The target was a carrier domain-containing protein from unclassified Deltaproteobacteria.

Target sequence (residues cited without a prefix): MPMQQVIQILGDYIKEQYNANLNKQENIFESGIIDSLGFVNLIGFISETFGIEFEPDDLIEDNFYSLERMAQFIGQKKE

Starting antibody Fv (heavy chain H: and light chain L:, each numbered sequentially): VH: EVQLVESGGGLVQPGGSLRLSCAASGFTSDYFATHWVRQAPGKGLEWVASIRTLPRRTYYADSVKGRFTISADTSKNTAYLQMNSLRAEDTAVYYCAREFEDLDVPGVLAYWGQGTLVTVSS VL: DIQMTQSPSSLSASVGDRVTITCRASQSVGSYLAWYQQKPGKAPKLLIYSADELESGVPSRFSGSRSGTDFTLTISSLQPEDFATYYCQQYRFIPYTFGEGTKVEIK

This is the structural model for those sequences.
């Protein structure tokens, strides 16, 4: 699946859940759109949608801070 | 060169229906986000509805929920606005607009059609 | 819904003047703010997005800025072709909302 499509799927999840646009490079943790519970739900969405089982060491801010970074990380995990 | 062309406007009585079309050409992707924005005579701009084609998602202003339906046919590169139970306050020029083709700035209305006039009058 | 309060509603200025139009959001929209120009009988045209990013083909005399929930469109040296109505729009939250417009008249 192209990285552009992954970004699109993630962005539409945010729009549907929070009624908000998020540019692909915006830091989601600084945006004020998502809280700790929202992050847990996002991880669950990614895991279910893309068939990924995250290791505990994967669940760090550096891997999930933007839609673009998430899409890149998802691509890395599916290699 | 990109182009958006609206059609389907006209005069209808209150309670009537119209279907607007927004035909696009010059775009490179089958996947797009199209919005309808209206402008009542002598007034400002009001966002009405939007559709993203993949995943297929639709959004509406409260003023039109339940009465208007946005849809798209990607094979024809065309979006539609079905307007039912029309009221005098729906009288406006209706513009279609598209976002940038990339995903850097979703929600920005980068491309606009010329508009089509809808008049709801007894 | 996010209200966008735009001021002034109209202004008259001379060619060469610096023109400033402001827009205030009722709550934070980040930098998710666009400016559009609309000439009589024409569709709006995108000028600026992301508060301060100039769209391709738009003259460099146009610029945008943000301070918190306050946004400014500046025309550094007004030209005769800049006679138009200008709208801000927030696109952070659905429903997207526009300011009421600022009509700029030359002379």
């Amino acid at each position: 699946m192209p990285m552009q499509q992954v970004i699109q799927i993630l962005g539409d999840y945010i729009k549907e859940q929070y009624n908000a646009n998020l540019n692909k490079q915006e830091n989601i943790f600084e945006s004020g759109i998502i809280d700790s519970l929202g992050f847990v739900n996002l991880i669950g969405f990614i895991s279910e949608t893309f068939g990924i089982e995250f290791e505990p060491d994967d669940l760090i801010e550096d891997n999930f801070y933007s839609l673009e970074r998430m899409a890149q990380f998802i691509g890395q995990k599916k290699e | 060169e990109v182009q958006l062309v609206e059609s389907g406007g006209g005069l209808v009585q209150p309670g009537g229906s119209l279907r607007l079309s927004c035909a696009a050409s010059g775009f490179t992707s089958d996947y797009f986000a199209t919005h309808w924005v209206r402008q009542a005579p002598g007034k400002g701009l009001e966002w009405v509805a939007s559709i993203r084609t993949l995943p297929r998602r639709t959004y509406y202003a409260d003023s039109v929920k339940g009465r208007f339906t946005i849809s798209a046919d990607t094979s024809k590169n065309t979006a539609y606005l079905q307007m039912n139970s029309l009221r005098a306050e729906d009288t406006a020029v209706y513009y279609c607009a598209r976002e940038f083709e990339d995903l850097d700035v979703p929600g920005v209305l980068a491309y606009w059609g010329q508009g089509t006039l809808v008049t709801v009058s007894s | 819904d996010i209200q966008m309060t735009q001021s002034p509603s109209s202004l008259s200025a001379s060619v060469g003047d610096r023109v400033t139009i402001t827009c205030r959001a009722s709550q934070s929209v980040g930098s998710y703010l666009a400016w559009y120009q609309q000439k009589p009988g024409k569709a709006p045209k995108l000028l600026i997005y992301s508060a301060d990013e100039l769209e391709s083909g738009v003259p460099s005399r146009f610029s945008g800025s943000r301070s918190g929930t306050d946004f400014t469109l500046t025309i550094s040296s007004l030209q005769p072709e800049d006679f138009a109505t200008y709208y801000c729009q927030q696109y952070r939250f659905i429903p997207y909302t526009f300011g009421e417009g600022t009509k700029v008249e030359i002379k």

Every structure and binding outcome here was computed, and none was measured.

The first design carried L:F93P, for which the model expected binding to fall sharply. In the starting antibody, which served as the parent sequence, L:Phe93 of CDR-L3 rested against the target's Ala20. With proline there, no reliable complex emerged. Proline removes the aromatic ring and restricts the backbone, so it may have distorted a loop in which both neighbours, L:Arg92 and L:Ile94, formed main-chain hydrogen bonds with the target.

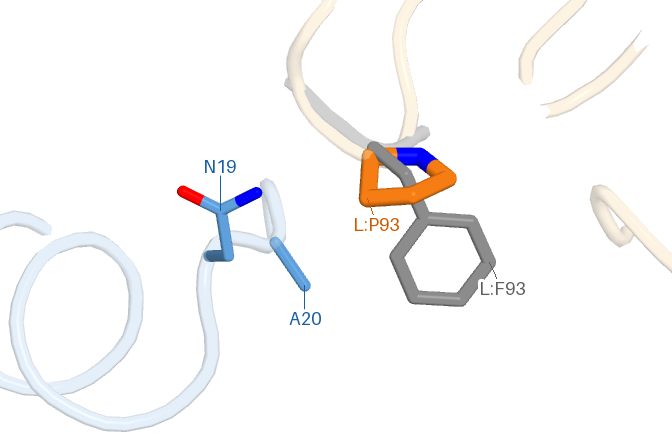
L:F93P laid onto the parent's pose near Asn19 and Ala20, with the old side chain in gray, the new one in orange and target residues in blue. Throughout, dashed lines are the polar contacts of just the one model drawn; the text follows the consensus of the predictions, so the two can differ.

The variant combining H:Y59V and L:Y32W was predicted to bind far more weakly than the parent sequence. H:Tyr59 had leaned on Lys15, while L:Tyr32 of CDR-L1 had nestled among Asn21, Leu22, Asn23 and Glu26, hydrogen-bonding to Glu26 and the Asn23 backbone. The variant could not be placed with confidence. Valine has less reach than tyrosine, and tryptophan is bulkier and lacks the hydroxyl, so either mutation could have been responsible.

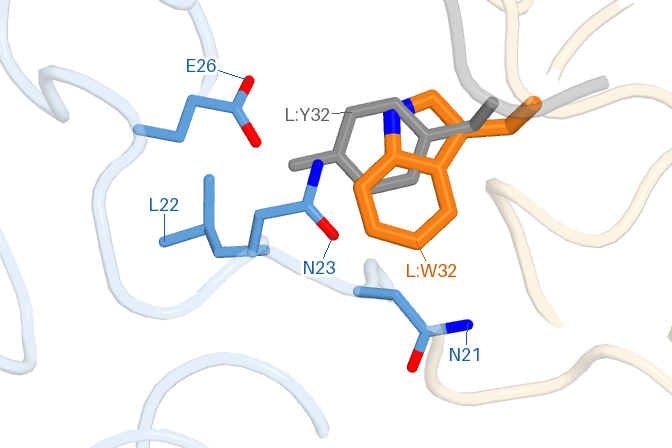
L:Y32W beside the target's Asn21, Leu22, Asn23 and Glu26.

Pairing L:Y32H with L:R92H brought a large predicted loss in complex formation. L:His32 still hydrogen-bonded to Glu26, but its backbone partner shifted from Asn23 to Asn21 and it covered less of the target loop. L:His92 kept the main-chain bond with Asn21 and touched Ala20, yet gave up arginine's salt bridge to Glu26, bond to the Ser31 backbone and contact with Ile33. The salt bridge from H:Asp104 to Lys24 also disappeared. The shorter histidines apparently filled this region less well.

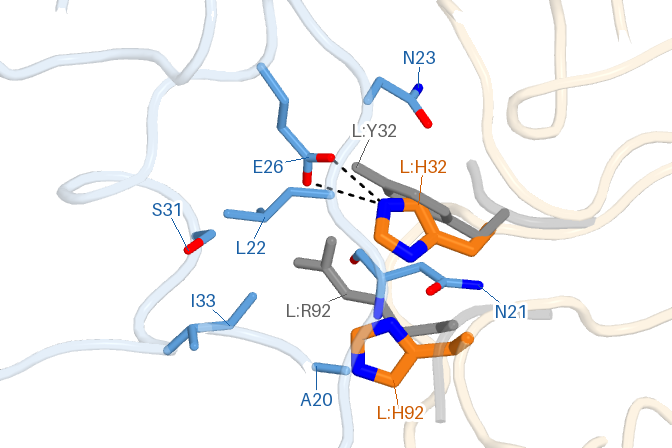
L:Y32H and L:R92H with target residues including Asn21, Glu26, Ser31 and Ile33.

H:G107S together with L:Y96H appeared to have little effect on modelled binding, and the parent sequence was retained. L:Tyr96 had touched and hydrogen-bonded to Asn21, whereas histidine made no lasting contact. In CDR-H3, the new H:Ser107 formed a hydrogen bond to that same asparagine, which glycine had only grazed. One bond may have replaced the other, or the tyrosine may have contributed little to begin with.

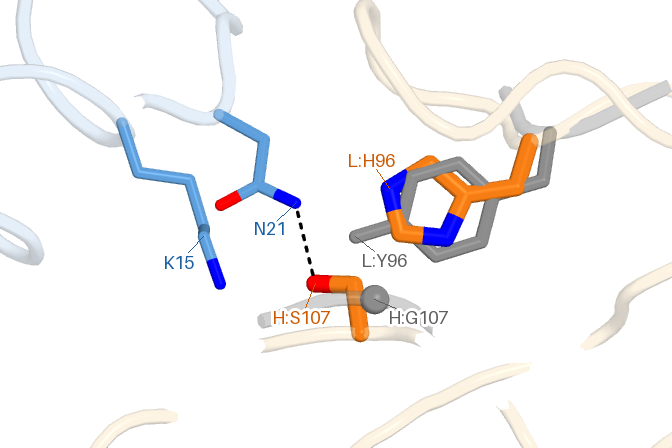
L:Y96H and H:G107S near the target's Lys15 and Asn21.

Introducing H:L103R and L:S50Q was predicted to leave binding about the same, and neither was kept. H:Leu103 of CDR-H3 had lain against the helical residues Gln4, Ile7 and Gln8, but arginine found no stable partner, and the adjacent H:Asp104 lost its salt bridge to Lys24. Meanwhile, the longer L:Gln50 in CDR-L2 reached Asn23 with a hydrogen bond, possibly offsetting those losses.

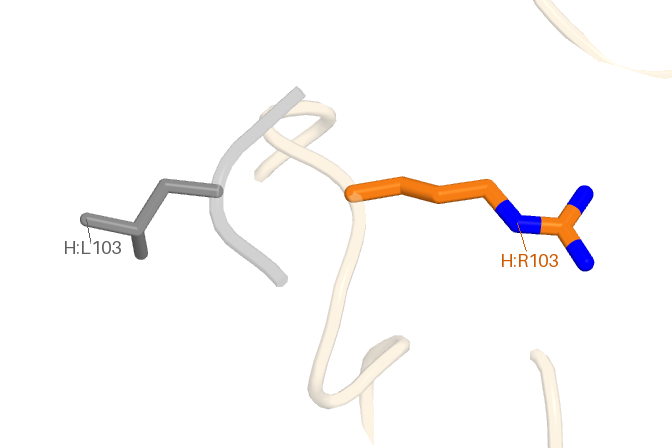
H:L103R, with the parent laid onto the new pose and no target residue near enough to draw.

For H:Y59S with L:Y96R, the model expected binding to drop steeply. The tyrosines had contacted Lys15 and Asn21, respectively, and without them no dependable binding arrangement was found. Serine was probably too short to support Lys15, and arginine may have brought an unwelcome positive charge near that lysine, but the two effects could not be separated.

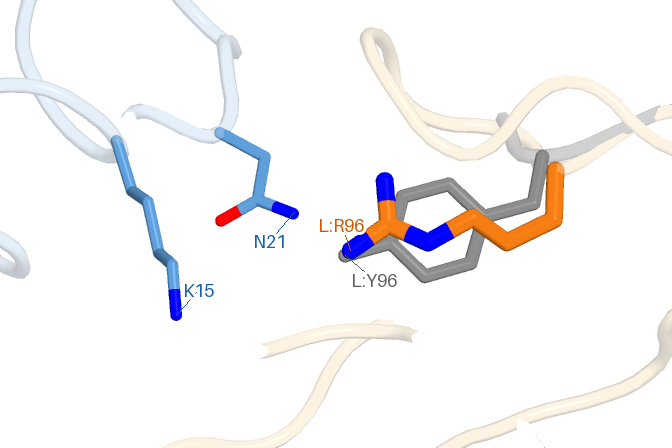
L:Y96R with the target's Lys15 and Asn21.

The design bearing H:L54T and L:Y32G showed much weaker predicted binding than the parent sequence. H:Thr54 in CDR-H2 gained a hydrogen bond from its backbone to Gln8, which leucine had merely brushed. Glycine, having no side chain, lost everything L:Tyr32 had done at Asn21, Leu22, Asn23 and Glu26, and L:Arg92 let go of Ser31. The missing ring seemed the likelier cause.

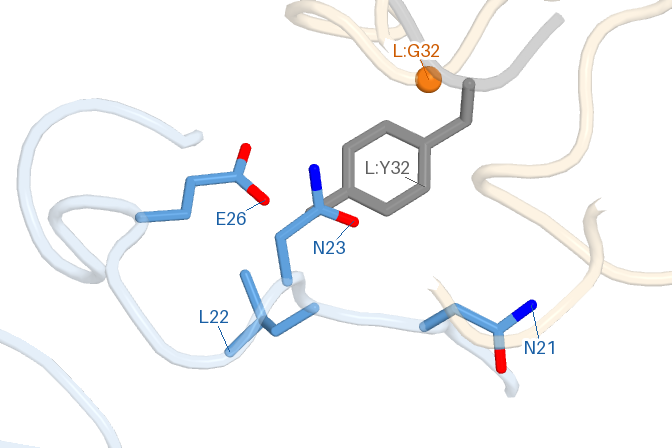
L:Y32G facing the target's Asn21, Leu22, Asn23 and Glu26.

The computed consequence of H:R57K and L:Y96L was a gain in binding, and this design became the parent sequence. H:Lys57 in CDR-H2 preserved arginine's salt bridge to Glu16 and also lay against Asp12, suiting this acidic face of the helix. L:Leu96 surrendered tyrosine's hydrogen bond and hardly reached Asn21, while H:Pro106 gained contact with Leu22. The tyrosine's bond was evidently dispensable here, although neither mutation could be credited alone.

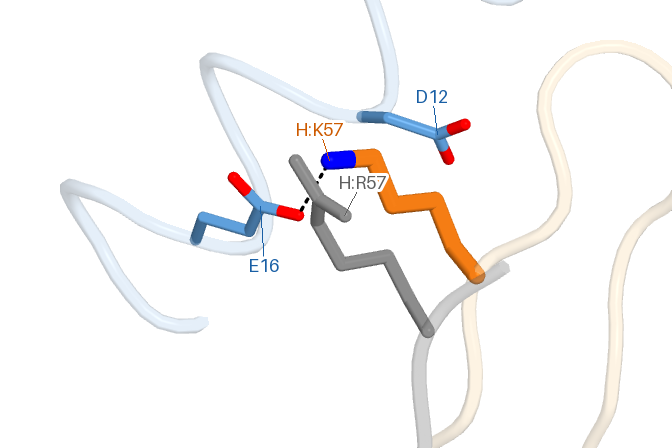
H:R57K beside the target's Asp12 and Glu16.

L:Y32S appeared to impair modelled binding severely. Serine only skimmed Asn23, leaving the rest of tyrosine's site empty, and L:Arg92 again lost its bond to Ser31. New CDR-H3 contacts with Gln4 and Lys24 did not compensate. Because this mutation came alone, it tied the loss to L:Tyr32 and suggested that a hydroxyl was of little use without the ring that positioned it and covered the loop.

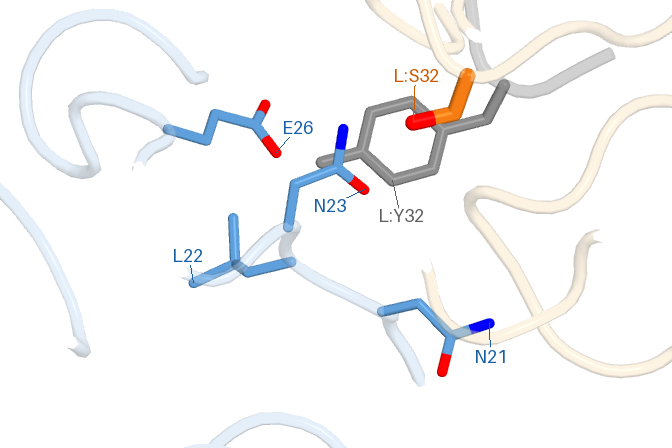
L:Y32S with the target's Asn21, Leu22, Asn23 and Glu26.

Introducing H:G107S and L:R92T was expected to lower binding greatly. The glycine had scarcely met Asn21, whereas L:Arg92 had engaged Asn21, Glu26, Ser31 and Ile33, and the variant yielded no trustworthy complex. Since H:G107S had been tolerated in another pairing, suspicion fell on threonine, whose short, branched side chain may have fitted CDR-L3 poorly.

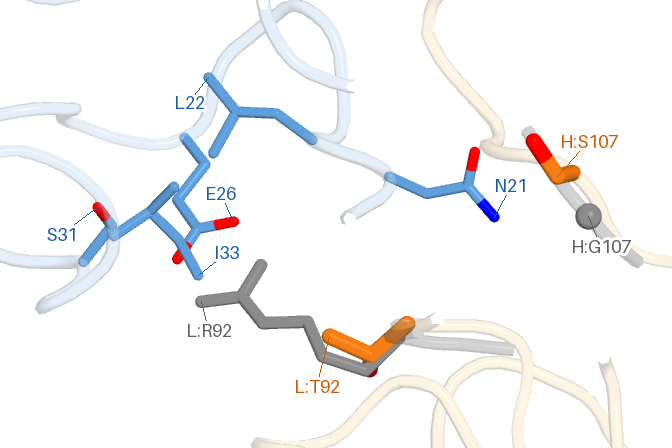
L:R92T and H:G107S laid onto the parent's pose, with the target's Asn21, Leu22, Glu26, Ser31 and Ile33.

For L:Y32E with L:R92N, the model expected a large fall in binding. Both original residues had interacted with Glu26, through a hydrogen bond and a salt bridge, respectively. The mutations removed an aromatic ring and a positive charge while adding a negative one near that glutamate. Repulsion was plausible, but the predicted complex was too uncertain to show it.

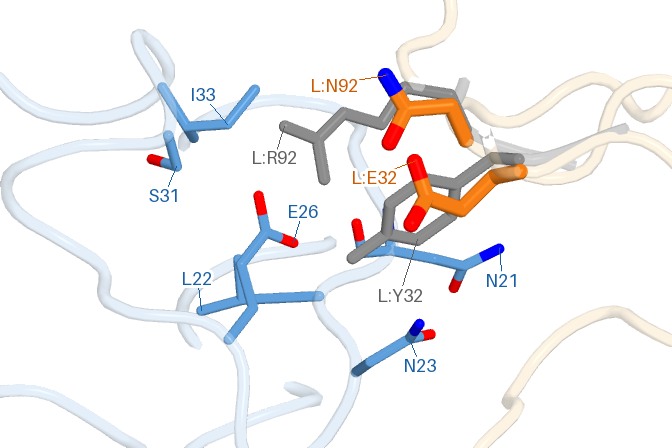
L:Y32E and L:R92N laid onto the parent's pose, with target residues including Asn21, Asn23, Glu26 and Ile33.

The H:K57D variant was predicted to bind more weakly than the parent sequence. Reversing the charge broke the salt bridge to Glu16 and left a carboxylate close to both Asp12 and Glu16. H:Tyr59 gained a hydrogen bond to the Glu16 backbone, but repulsion from the acidic patch presumably outweighed it.

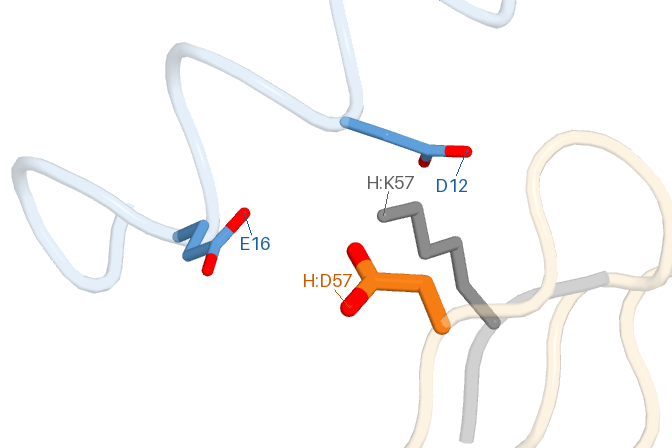
H:K57D next to the target's Asp12 and Glu16.

H:K57A made no appreciable difference to predicted complex formation, so lysine stayed. Alanine formed no salt bridge and had only a glancing contact with Asp12. The comparison with aspartate was instructive: both removed the bridge, but only aspartate carried a penalty. Avoiding a negative charge here therefore seemed to matter more than supplying a positive one.

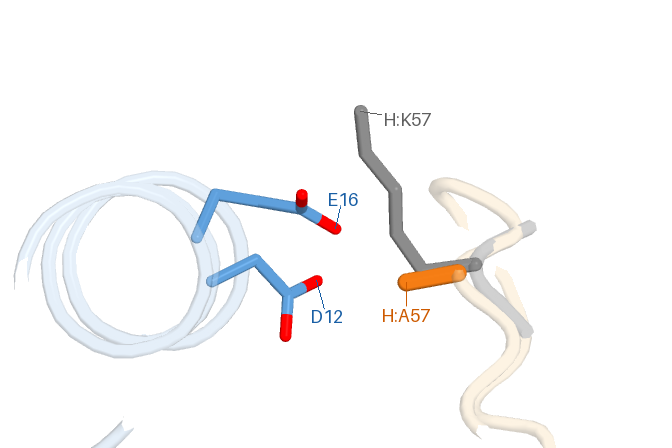
H:K57A with the target's Asp12 and Glu16.

L:R92Y appeared to leave computed binding about level and was not carried forward. Tyrosine lost the links to Glu26, Ser31 and Ile33, but kept the main-chain bond with Asn21 and settled against Ala20 and Leu22. CDR-H3 also gained backbone hydrogen bonds to Gln4 and Lys24. The Glu26 salt bridge thus seemed replaceable, perhaps because a large ring could find other surface to cover.

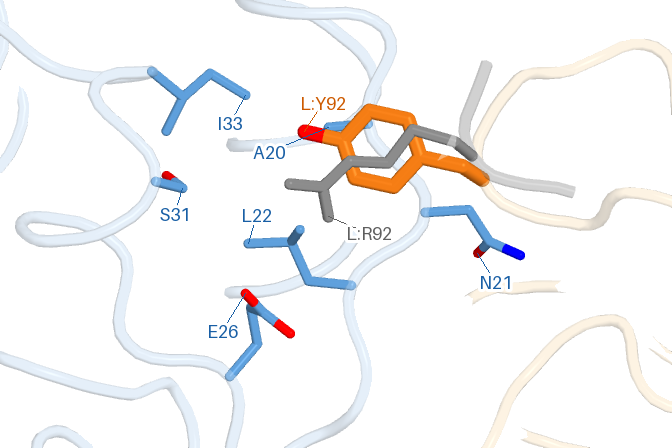
L:R92Y among the target's Ala20, Asn21, Leu22, Glu26, Ser31 and Ile33.

Introducing H:R52K and H:L54T left predicted binding essentially intact, and the parent sequence was unchanged. H:Arg52 had formed a salt bridge with Asp12 while sitting near the like-charged Lys15. Lysine did neither, resting instead against Gln8 and Asp12. H:Thr54 lacked the backbone bond to Gln8 that leucine made in this parent. Lost attraction and relieved repulsion may have roughly cancelled.

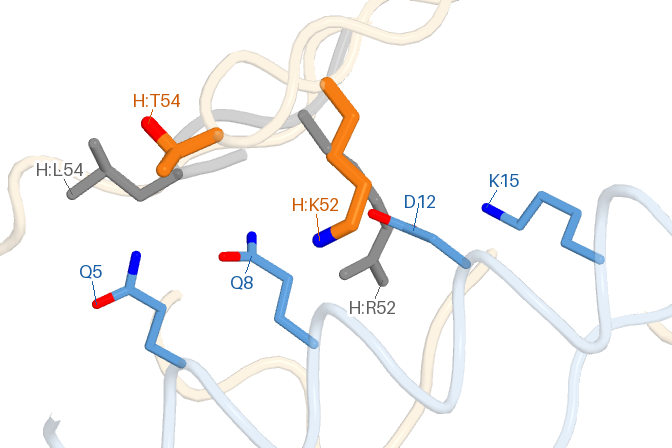
H:R52K and H:L54T near the target's Gln5, Gln8, Asp12 and Lys15.

For L:Y91N with L:F93Y, the model expected binding to rise, and both entered the parent sequence. The local contacts did not explain the gain: L:Asn91 kept the backbone hydrogen bond to Asn21, and L:Tyr93 covered Ala20 as phenylalanine had. The differences lay in CDR-H3, where H:Asp104 gained close contact and a main-chain bond with Lys24, and H:Val105 met Asn23. The pair may have acted indirectly, letting the heavy-chain loop settle onto the target.

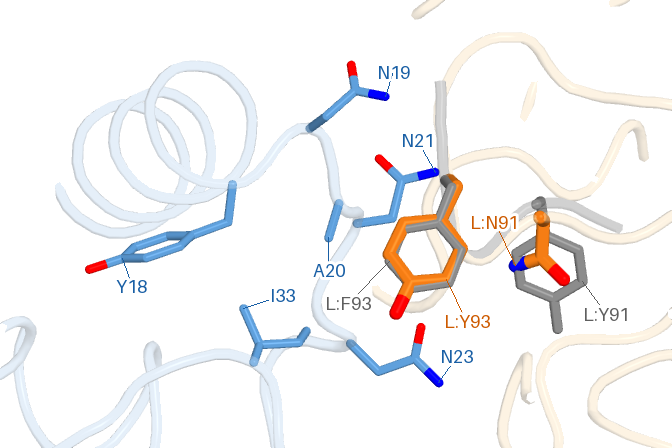
L:Y91N and L:F93Y with target residues including Asn19, Ala20, Asn21 and Asn23.

The H:L103D variant was predicted to bind more strongly than the parent sequence and replaced it. In that parent, leucine had simply rested on Gln8. Aspartate kept this contact and added hydrogen bonds to Gln4 and Gln8, whose amides probably suited a carboxylate better than a hydrocarbon. Elsewhere, the H:Asp102 backbone bonded to Lys24 and H:Leu54 reached Gln5, although H:Arg52 lost its salt bridge to Asp12.

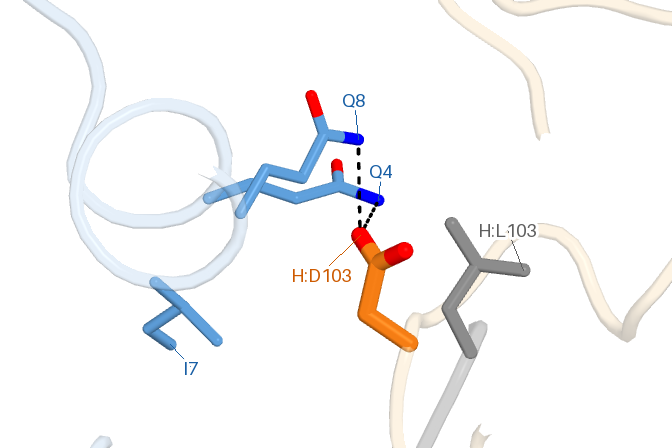
H:L103D beside the target's Gln4, Ile7 and Gln8.

This was the best design overall, combining H:R57K, H:L103D, L:Y91N, L:F93Y and L:Y96L. Its interface was modelled with confidence, and its predicted binding was far better than that of the starting antibody.

Final sequence: VH: EVQLVESGGGLVQPGGSLRLSCAASGFTSDYFATHWVRQAPGKGLEWVASIRTLPRKTYYADSVKGRFTISADTSKNTAYLQMNSLRAEDTAVYYCAREFEDDDVPGVLAYWGQGTLVTVSS VL: DIQMTQSPSSLSASVGDRVTITCRASQSVGSYLAWYQQKPGKAPKLLIYSADELESGVPSRFSGSRSGTDFTLTISSLQPEDFATYYCQQNRYIPLTFGEGTKVEIK

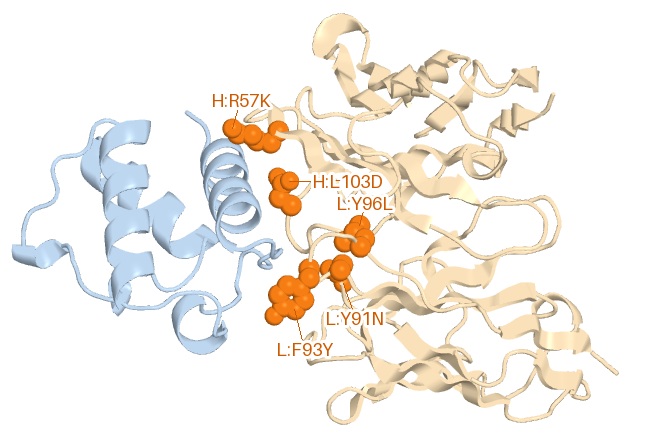
The whole final complex, with the target in pale blue, the antibody in pale orange and the side chains that differ from the start as orange spheres.

Above all, the predictions favored a binder that held the target loop from Asn19 to Glu26. L:Tyr32 supplied both a ring and a hydroxyl there, and every design that replaced it fared far worse. CDR-L3 added backbone hydrogen bonds from L:Asn91, L:Arg92 and L:Ile94. It did best with a large residue, arginine or tyrosine, at L:92 and an aromatic one at L:93, whereas L:91 and L:96 did not need their original tyrosines.

On the heavy chain, the predictions favored CDR-H3 lying close to Asn23 and Lys24, with aspartate at H:103 to accept hydrogen bonds from Gln4 and Gln8. Opposite Asp12 and Glu16, either lysine or a small neutral alanine served at H:57. The clearest things to avoid were an acidic residue at H:57, proline at L:93 and loss of L:Tyr32. Small residues at H:59, arginine at L:96, and histidine, threonine or asparagine at L:92 also appeared in designs with much weaker predicted binding, though only alongside other mutations.